The target was the UPF0102 protein FRAAL5785 from Actinomycetes.

Target sequence: MAMRAKDALGRFGEEVASRHLAAGGAAILDRNWRCREGELDLVLRDGADLVFCEVKTRSGTRFGSAAEAVVGRKAARIRRLAARWLAEHPHAPSSVRFDVVLVSRPPVGPVRVEHLRGAF

Starting nanobody, numbered sequentially along the chain: QVKLQESGGGLVQPGGSLRLSCASSVPISSLVQMGWYRQAPGKQRELVAGIDDGGTTFYADSVKGRFTISRDDAKNTVFLQMNSLTTEDTAVYYCNALLRSGGYSYLYWGQGTQVTVSS

This is the structural model for those sequences.
């Protein structure tokens, strides 16, 4: 079913992103943290930094543009969700970062990961 | 580094009003988001209100319609107007700010101001 296929691709991308970030030394604090206003894909600790990471997954290979960026209203929404997360975690670090991880699953060739640190 | 100083707390009767101020040591136009949190004794800290650099505001459900966050860039200050106060609003109120610099974001907290709603 189409909705289940999109869910599967998204879950694949989040798992790939999680493994990539953990291999780089990050500690995953939350996955798919939800509140009434929305969802944060990944929250992690990377050294001294608290990181809110948006994961974008796609099939195929396309050069990035607005579809890969987190801009404007989406960036503002993620920052609002981060504010709610921070309320529940009073000992969070003072250094905060907002990242994007792009996961590309082309029909031929290996899965690709691009980690945009401080993207927004 | 950003220094935040809250003021305007105090003792007020139920149904009353207070206006909190949070003065920033840097232009608030350089901060991507500012907000107010509160913590009552024995309770979890909660988000009260926030405002971003585009002027978009957001509120906890418990304060919607009663509290208003606003900013004055010329004064480098964010305000929280609190109306129709109840004893449930008694807490220490903390200002915070998020500064984006060099691809990183930095979170700063004020020291807090006490609000006590008591008959």
């Amino acid at each position: 079913m189409a909705m289940r296929a999109k869910d599967a691709l998204g879950r694949f991308g989040e798992e790939v992103a999680s493994r990539h970030l953990a291999a780089g030394g990050a500690a995953i604090l939350d996955r798919n943290w939800r509140c009434r206003e929305g969802e944060l894909d990944l929250v992690l600790r990377d050294g001294a930094d608290l990181v809110f990471c948006e994961v974008k997954t796609r099939s195929g290979t396309r050069f990035g543009s607005a579809a890969e960026a987190v801009v404007g209203r989406k960036a503002a929404r993620i920052r609002r969700l981060a504010a709610r997360w921070l309320a529940e975690h009073p000992h969070a670090p003072s250094s905060v970062r907002f990242d994007v991880v792009l996961v590309s699953r082309p029909p031929v060739g290996p899965v690709r990961v691009e980690h945009l640190r401080g993207a927004f | 580094q950003v220094k935040l100083q809250e003021s305007g707390g105090g003792l007020v009767q139920p149904g009353g009003s207070l206006r909190l101020s949070c003065a920033s040591s840097v232009p608030i136009s350089s901060l991507v988001q500012m907000g107010w949190y509160r913590q009552a004794p024995g309770k979890q800290r909660e988000l009260v209100a926030g405002i971003d650099d585009g002027g978009t505001t957001f509120y906890a459900d418990s304060v919607k319609g009663r509290f208003t966050i606003s900013r004055d860039d010329a004064k480098n200050t964010v305000f929280l107007q609190m109306n129709s106060l109840t004893t449930e609003d008694t807490a220490v109120y903390y200002c915070n700010a998020l500064l984006r610099s060099g691809g990183y974001s930095y979170l700063y907290w004020g020291q807090g101001t006490q609000v006590t709603v008591s008959s």

All structures and binding changes were computed predictions, not laboratory measurements.

The variant with Y to I at binder position 104 looked, by prediction, like a far better binder than the starting design. Both side chains at this CDR3 position lay against target R97, and framework Q44 gained a hydrogen bond to the backbone of target E88. The smaller residue may have let the binder settle differently, although the local contacts did not explain so large a gain. This variant became the working design.

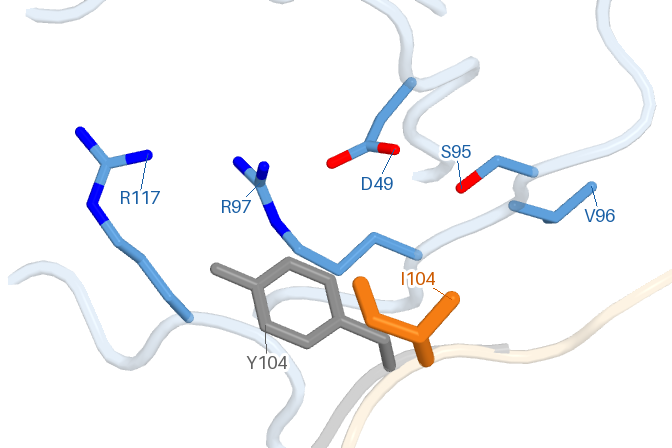
Y to I at binder position 104 near target D49, V96 and R97, with the old side chain gray, the new one orange and target residues blue. The close-ups each come from a single predicted structure, whose polar contacts are dashed; the description keeps to bonds found in a majority of the models.

With F to Y at position 58 and I to P at position 104, predicted affinity fell sharply. In CDR2, Y58 kept the contact with target R80 but lost that with A83. P104 only grazed the target strand around R97, and neighboring binder S105 stopped packing against target V96. Proline may have distorted this stretch of CDR3, but the two effects were not separated. The working design was unchanged.

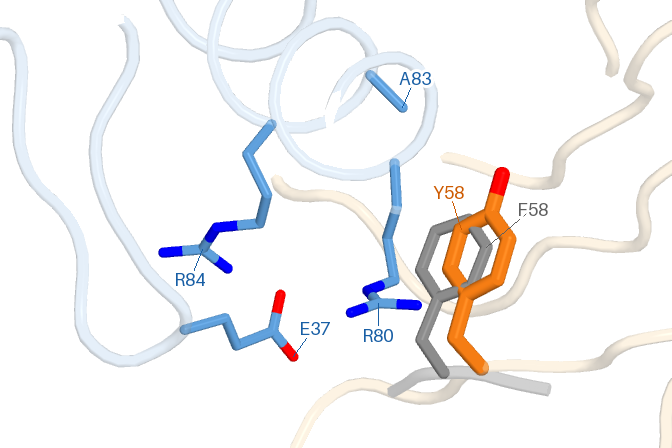
F to Y at binder position 58, near target R80, A83 and R84.

What S to Y at position 105 did to predicted binding was essentially nothing. The tyrosine preserved the backbone hydrogen bond with target V96 and extended side-chain packing from target V96 and F98 to R79 and F120. Meanwhile, binder L98 lost contact with target F98, and binder R100 lost its hydrogen bonds to the backbone of target G118 and F120. Gains and losses plausibly cancelled, and S105 was retained.

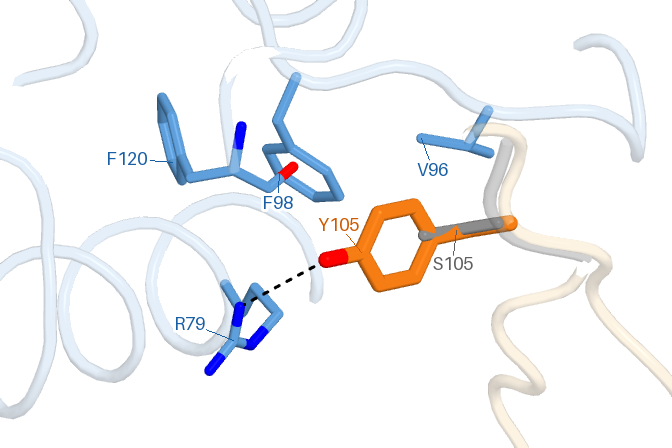
S to Y at binder position 105, with target R79, V96, F98 and F120.

In terms of modelled binding, F to Y at position 58 alone made the binder far inferior to the working design. F58 had rested on R80 and A83 of the target helix, whereas the variant could not be placed reliably on the target. The added hydroxyl was apparently poorly accommodated in this background, for reasons the contacts could not show.

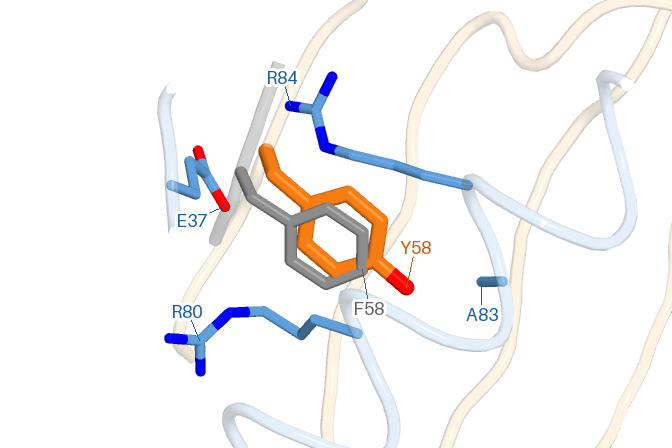
F to Y at binder position 58, shown with target E37, R80, A83 and R84.

The variant with T to I at position 56 and I to Y at position 104 looked like a much weaker binder in the prediction. Either residue at position 56 only brushed target R80. Y104 still lay against target R97, but binder Q44 lost its packing on target E88. Restoring the tyrosine reversed the earlier gain and could have accounted for the decline, so the effect of I56 remained unclear.

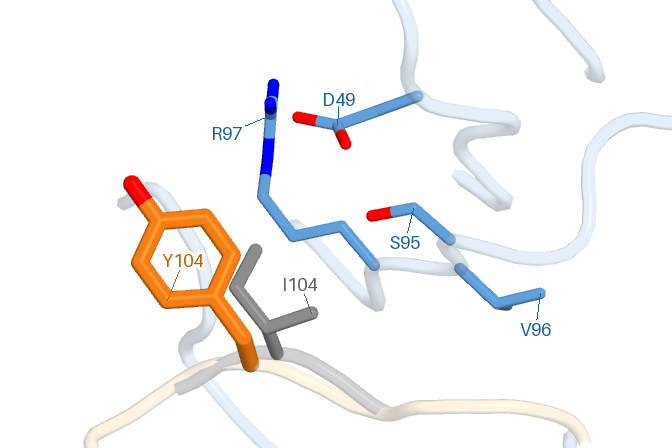
I to Y at binder position 104, beside target S95, V96 and R97.

For Q to E at position 33 with I to Y at position 104, predicted affinity dropped steeply. In CDR1, Q33 had packed against target R79 and hydrogen-bonded to its backbone. A glutamate side chain cannot donate such a bond, but the variant yielded no dependable complex, and the return of Y104 confounded interpretation. Neither substitution was kept.

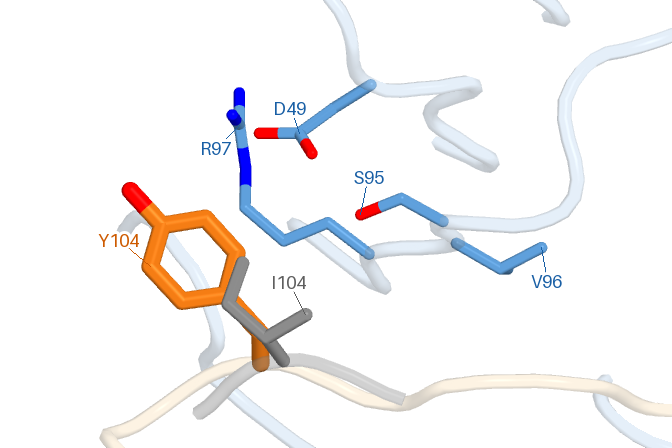
I to Y at binder position 104, with target D49, V96 and R97.

The effect of R to Y at position 100 with I to L at position 104 was to reduce predicted binding greatly. R100 had lain against target F120 and hydrogen-bonded to the backbone of G118 and F120, while I104 had contacted target R97. The variant's binding mode was too uncertain to assign new contacts.

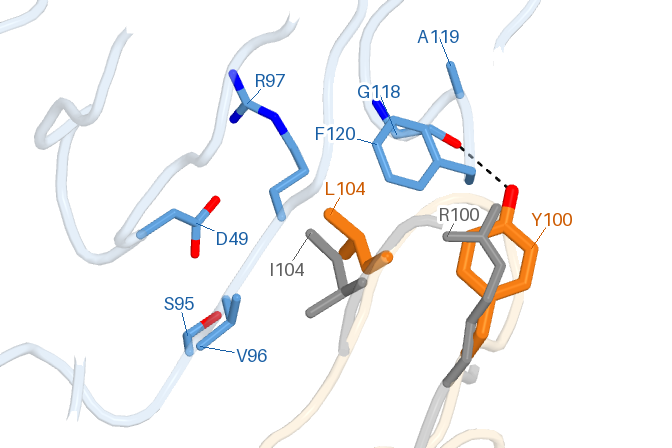
R to Y at binder position 100 and I to L at position 104, near target R97, G118 and F120.

R to Y at position 100 alone also left the binder far inferior to the working design in the prediction, again without a reliable placement. This substitution was therefore sufficient for a large loss. The long, positive arginine may have suited the target's C-terminal end better than a rigid ring. Its hydrogen bonds were probably not the whole reason, since the variant with Y105 had lost them at no net cost.

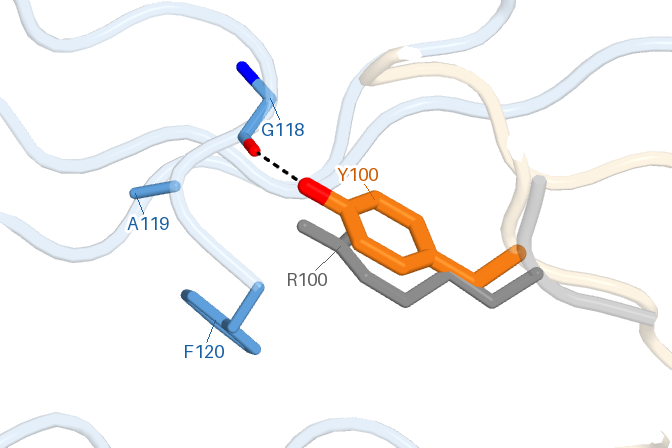
R to Y at binder position 100, with target G118, A119 and F120.

The variant with L to Y at position 98 and G to E at position 103 was predicted to be a far worse binder. Binder L98 had packed against target F98, and G103 had lain at the margin of target R97 and G118. A hydroxyl near a hydrophobic surface or lost loop flexibility could have been responsible, but no trustworthy complex emerged to distinguish them.

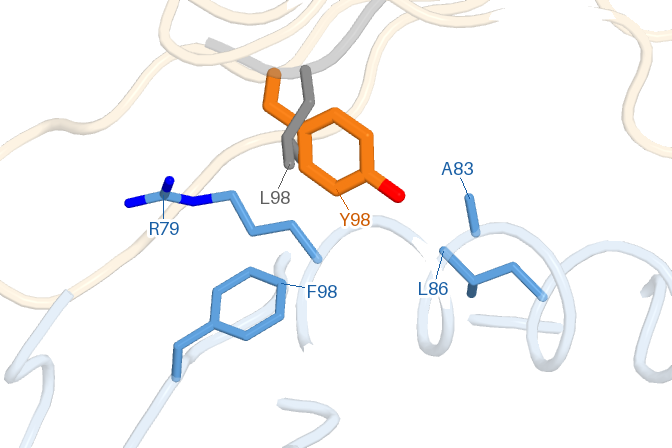
L to Y at binder position 98, near target R79, A83, L86 and F98.

With F to Y at position 58, I to R at position 104 and S to Y at position 105, predicted affinity rose. R104 formed a salt bridge with target D49, despite sitting near the like-charged target R97. Y105 hydrogen-bonded to target R79 and covered V96, F98 and F120, while Y58 contacted target R80. Framework residues Y37, Q44 and R45 lost hydrogen bonds to the target backbone, but binder R45 and W109 gained packing on target A87.

Separately, Y58 had been strongly unfavorable and Y105 neutral. The salt bridge was thus a plausible source of the gain, although R104 was not tested alone and the substitutions may have depended on one another. All three entered the working design.

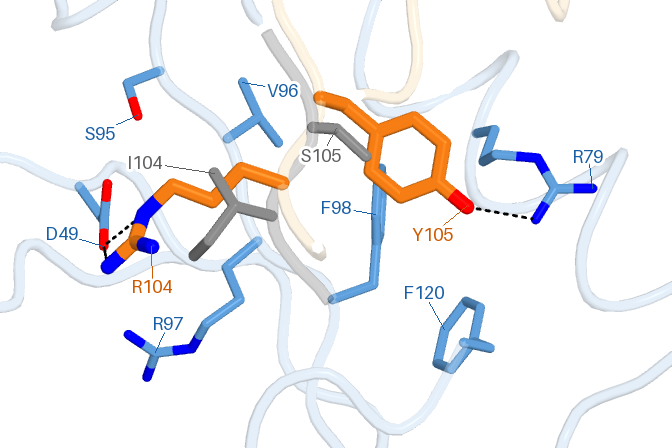
S to Y at binder position 105 and I to R at position 104, with target D49, R79, R97, F98 and F120.

What Q to W at position 33, R to T at position 104 and L to W at position 107 did to predicted binding was to reduce it severely. W33 contacted target R80 and A83 but gave up the interactions with R79. T104 lost the salt bridge to target D49. W107 kept the backbone hydrogen bond with target S94 and spread over A83, L86 and V96. The added aromatic packing apparently did not offset the losses, and all three were discarded.

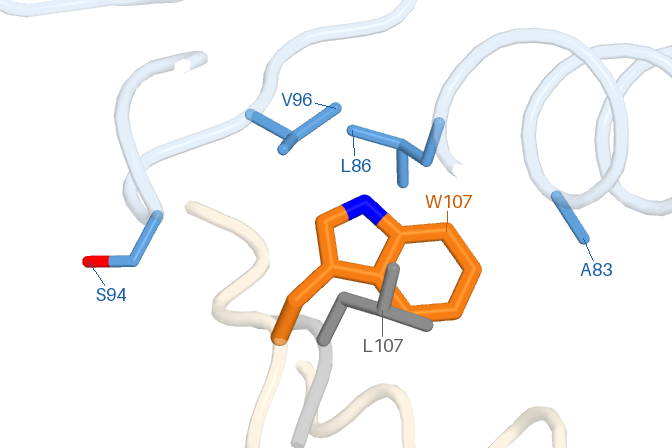
L to W at binder position 107, with target A83, L86, S94 and V96.

In modelled binding, V to P at position 32 with R to K at position 104 made the binder much inferior to the working design. K104 preserved the salt bridge with target D49, whereas P32 largely withdrew from target R79, and binder W109 left target A87. Proline may have disturbed CDR1, although a cost from the lysine could not be excluded.

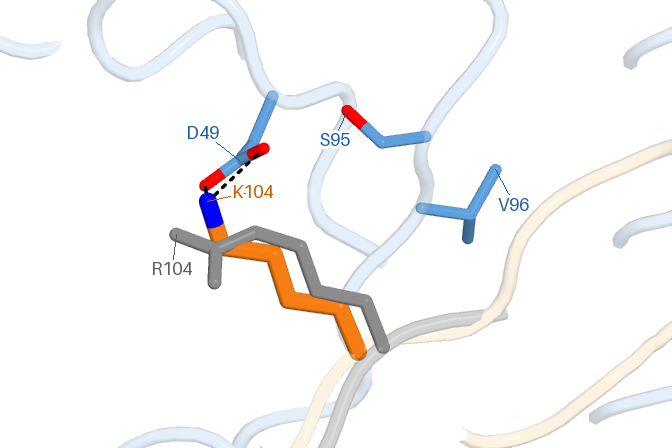
R to K at binder position 104, near target D49, S95 and V96.

The variant with Q to L at position 33 and L to W at position 98 looked like a better binder than the working design in the prediction. L98 had been contacting target R79, whereas W98 reached A82, A83, L86, V96 and F98, a hydrophobic patch between the target's helix and strand. L33 still packed against target R79, without the former hydrogen bond. Binder T56, Y59 and R100 gained contacts with target R80, R84 and F120, respectively, while binder R45, L107 and W109 lost some helix packing. The indole's broad coverage was the likeliest explanation, though it was not isolated. Both substitutions were carried forward.

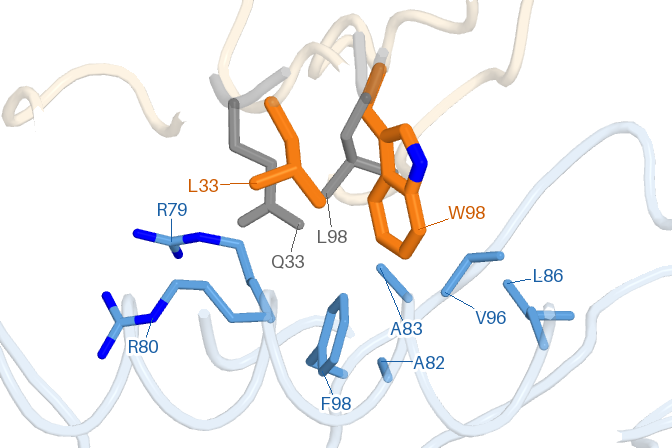
L to W at binder position 98 and Q to L at position 33, with target R79, A83, L86, V96 and F98.

For L to I at position 33 with G to E at position 103, predicted affinity stayed about the same. Isoleucine lay against target R79 as leucine had. E103 remained peripheral and formed no salt bridge with nearby target R97 or R117. Both substitutions appeared tolerable, but neither was adopted.

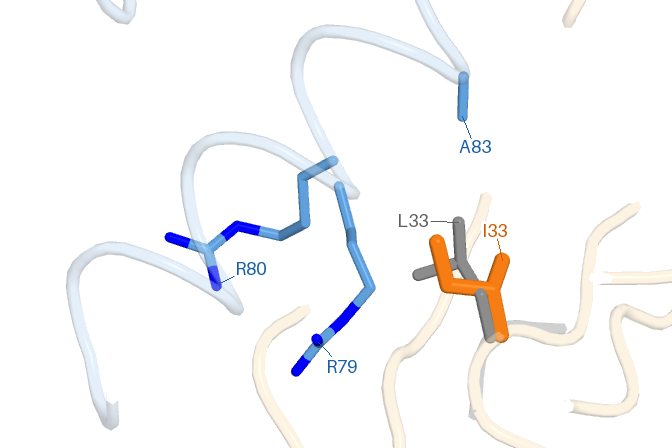
L to I at binder position 33, near target R79, R80 and A83.

The effect of D to R at position 52 with T to V at position 56 was a large reduction in predicted binding. D52 had formed a salt bridge with target R80, and T56 had packed against the same arginine. R52 instead contacted target A76, while V56 made no consistent contact. The binder also lost Y59's backbone hydrogen bond to target R84. Reversing a charge beside this arginine-rich helix was a likely contributor.

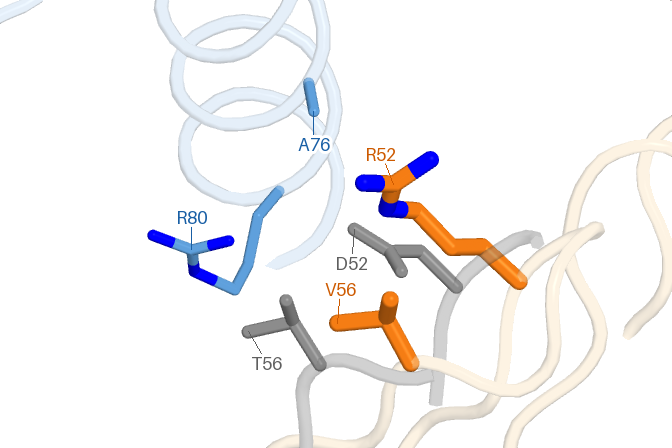
D to R at binder position 52 and T to V at position 56, with target A76 and R80.

Together, W to F at position 98, G to E at position 103 and R to K at position 104 made the binder inferior to the working design in predicted binding. Binder F98 retained only target L86 from the patch that tryptophan had covered. E103 stayed peripheral, and K104 kept the salt bridge with target D49. Lost hydrophobic coverage was the simplest interpretation, although the lysine again could have contributed.

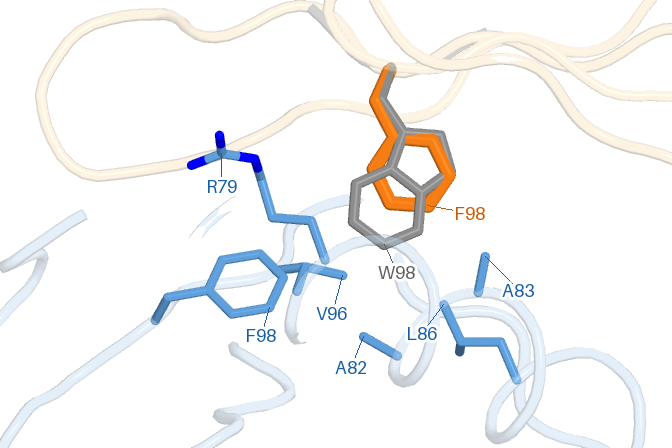
W to F at binder position 98, with target A82, A83, L86, V96 and F98.

The variant with L to W at position 107 looked like a worse binder in the model. Tryptophan added contacts with target L86 and P93, but the backbone hydrogen bond with target S94 disappeared, and binder W98 lost contact with target V96. In this background, the two indoles may have competed for the same surface. L107 was retained.

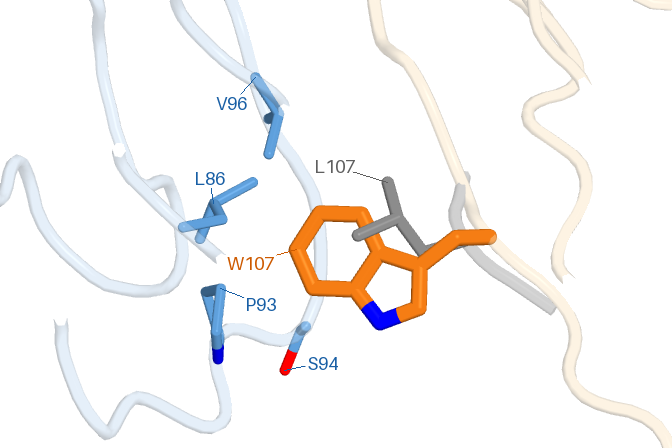
L to W at binder position 107, with target L86, P93, S94 and V96.

With D to S at position 52 and Y to W at position 58, predicted affinity declined. S52 lost the salt bridge with target R80, while W58 packed against that residue as tyrosine had. Binder V32 and L47 also lost contact with target R79 and R84, respectively. The result again suggested a role for the negative charge at position 52, though the larger ring may have shared the cost.

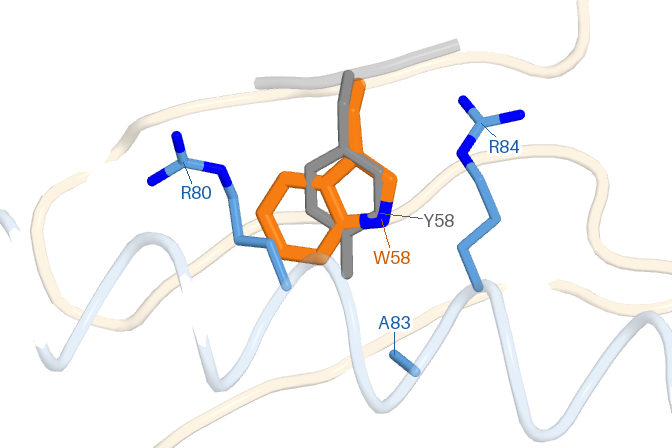
Y to W at binder position 58, near target R80, A83 and R84.

What Y to F at position 105 did to predicted binding was negligible. Phenylalanine lost the hydrogen bond to target R79 and the packing on V96. It kept the backbone pairing with target V96 and ring contacts with R79, F98 and F120, so the hydroxyl appeared dispensable. Y105 stayed in the working design.

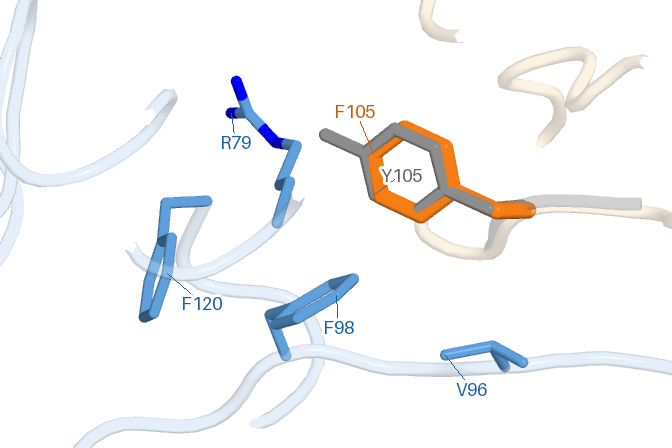
Y to F at binder position 105, with target R79, V96, F98 and F120.

The best design overall carried Q to L at position 33, F to Y at position 58, L to W at position 98, Y to R at position 104 and S to Y at position 105. It had a confidently modelled interface and was predicted to bind far better than the starting nanobody.

Final sequence: QVKLQESGGGLVQPGGSLRLSCASSVPISSLVLMGWYRQAPGKQRELVAGIDDGGTTYYADSVKGRFTISRDDAKNTVFLQMNSLTTEDTAVYYCNAWLRSGGRYYLYWGQGTQVTVSS

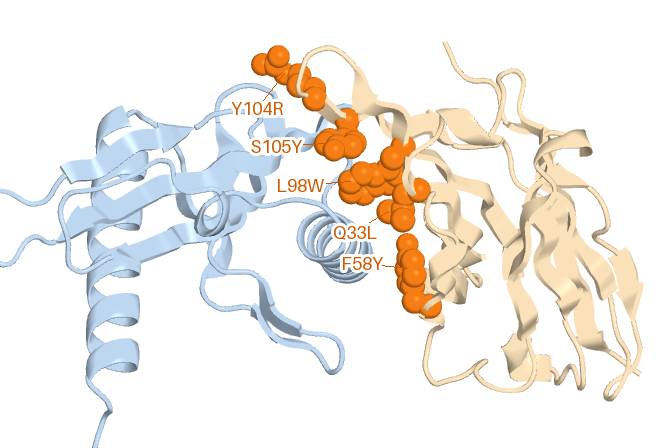
The final complex, with the target pale blue, the binder pale orange and side chains differing from the start as orange spheres.

The predictions favored a binder that covered the hydrophobic patch between the target's helix and strand, with complementary charges on either side. Tryptophan at binder position 98 covered that patch, while the backbones of positions 105 and 107 paired with target V96 and S94. Tyrosine or phenylalanine served at position 105, and leucine was preferred to tryptophan at 107. The favored charges were arginine at binder position 104 opposite target D49 and aspartate at 52 opposite target R80, although neither was tested in isolation. Aliphatic residues at binder positions 32 and 33 suited target R79, and arginine at 100 suited target F120.

The predictions argued against tyrosine at position 100 and, less certainly, against proline at 32 or 104, a smaller ring at 98 and loss of the negative charge at 52. Tyrosine at position 58 was strongly disfavored alone and appeared acceptable only alongside R104 and Y105.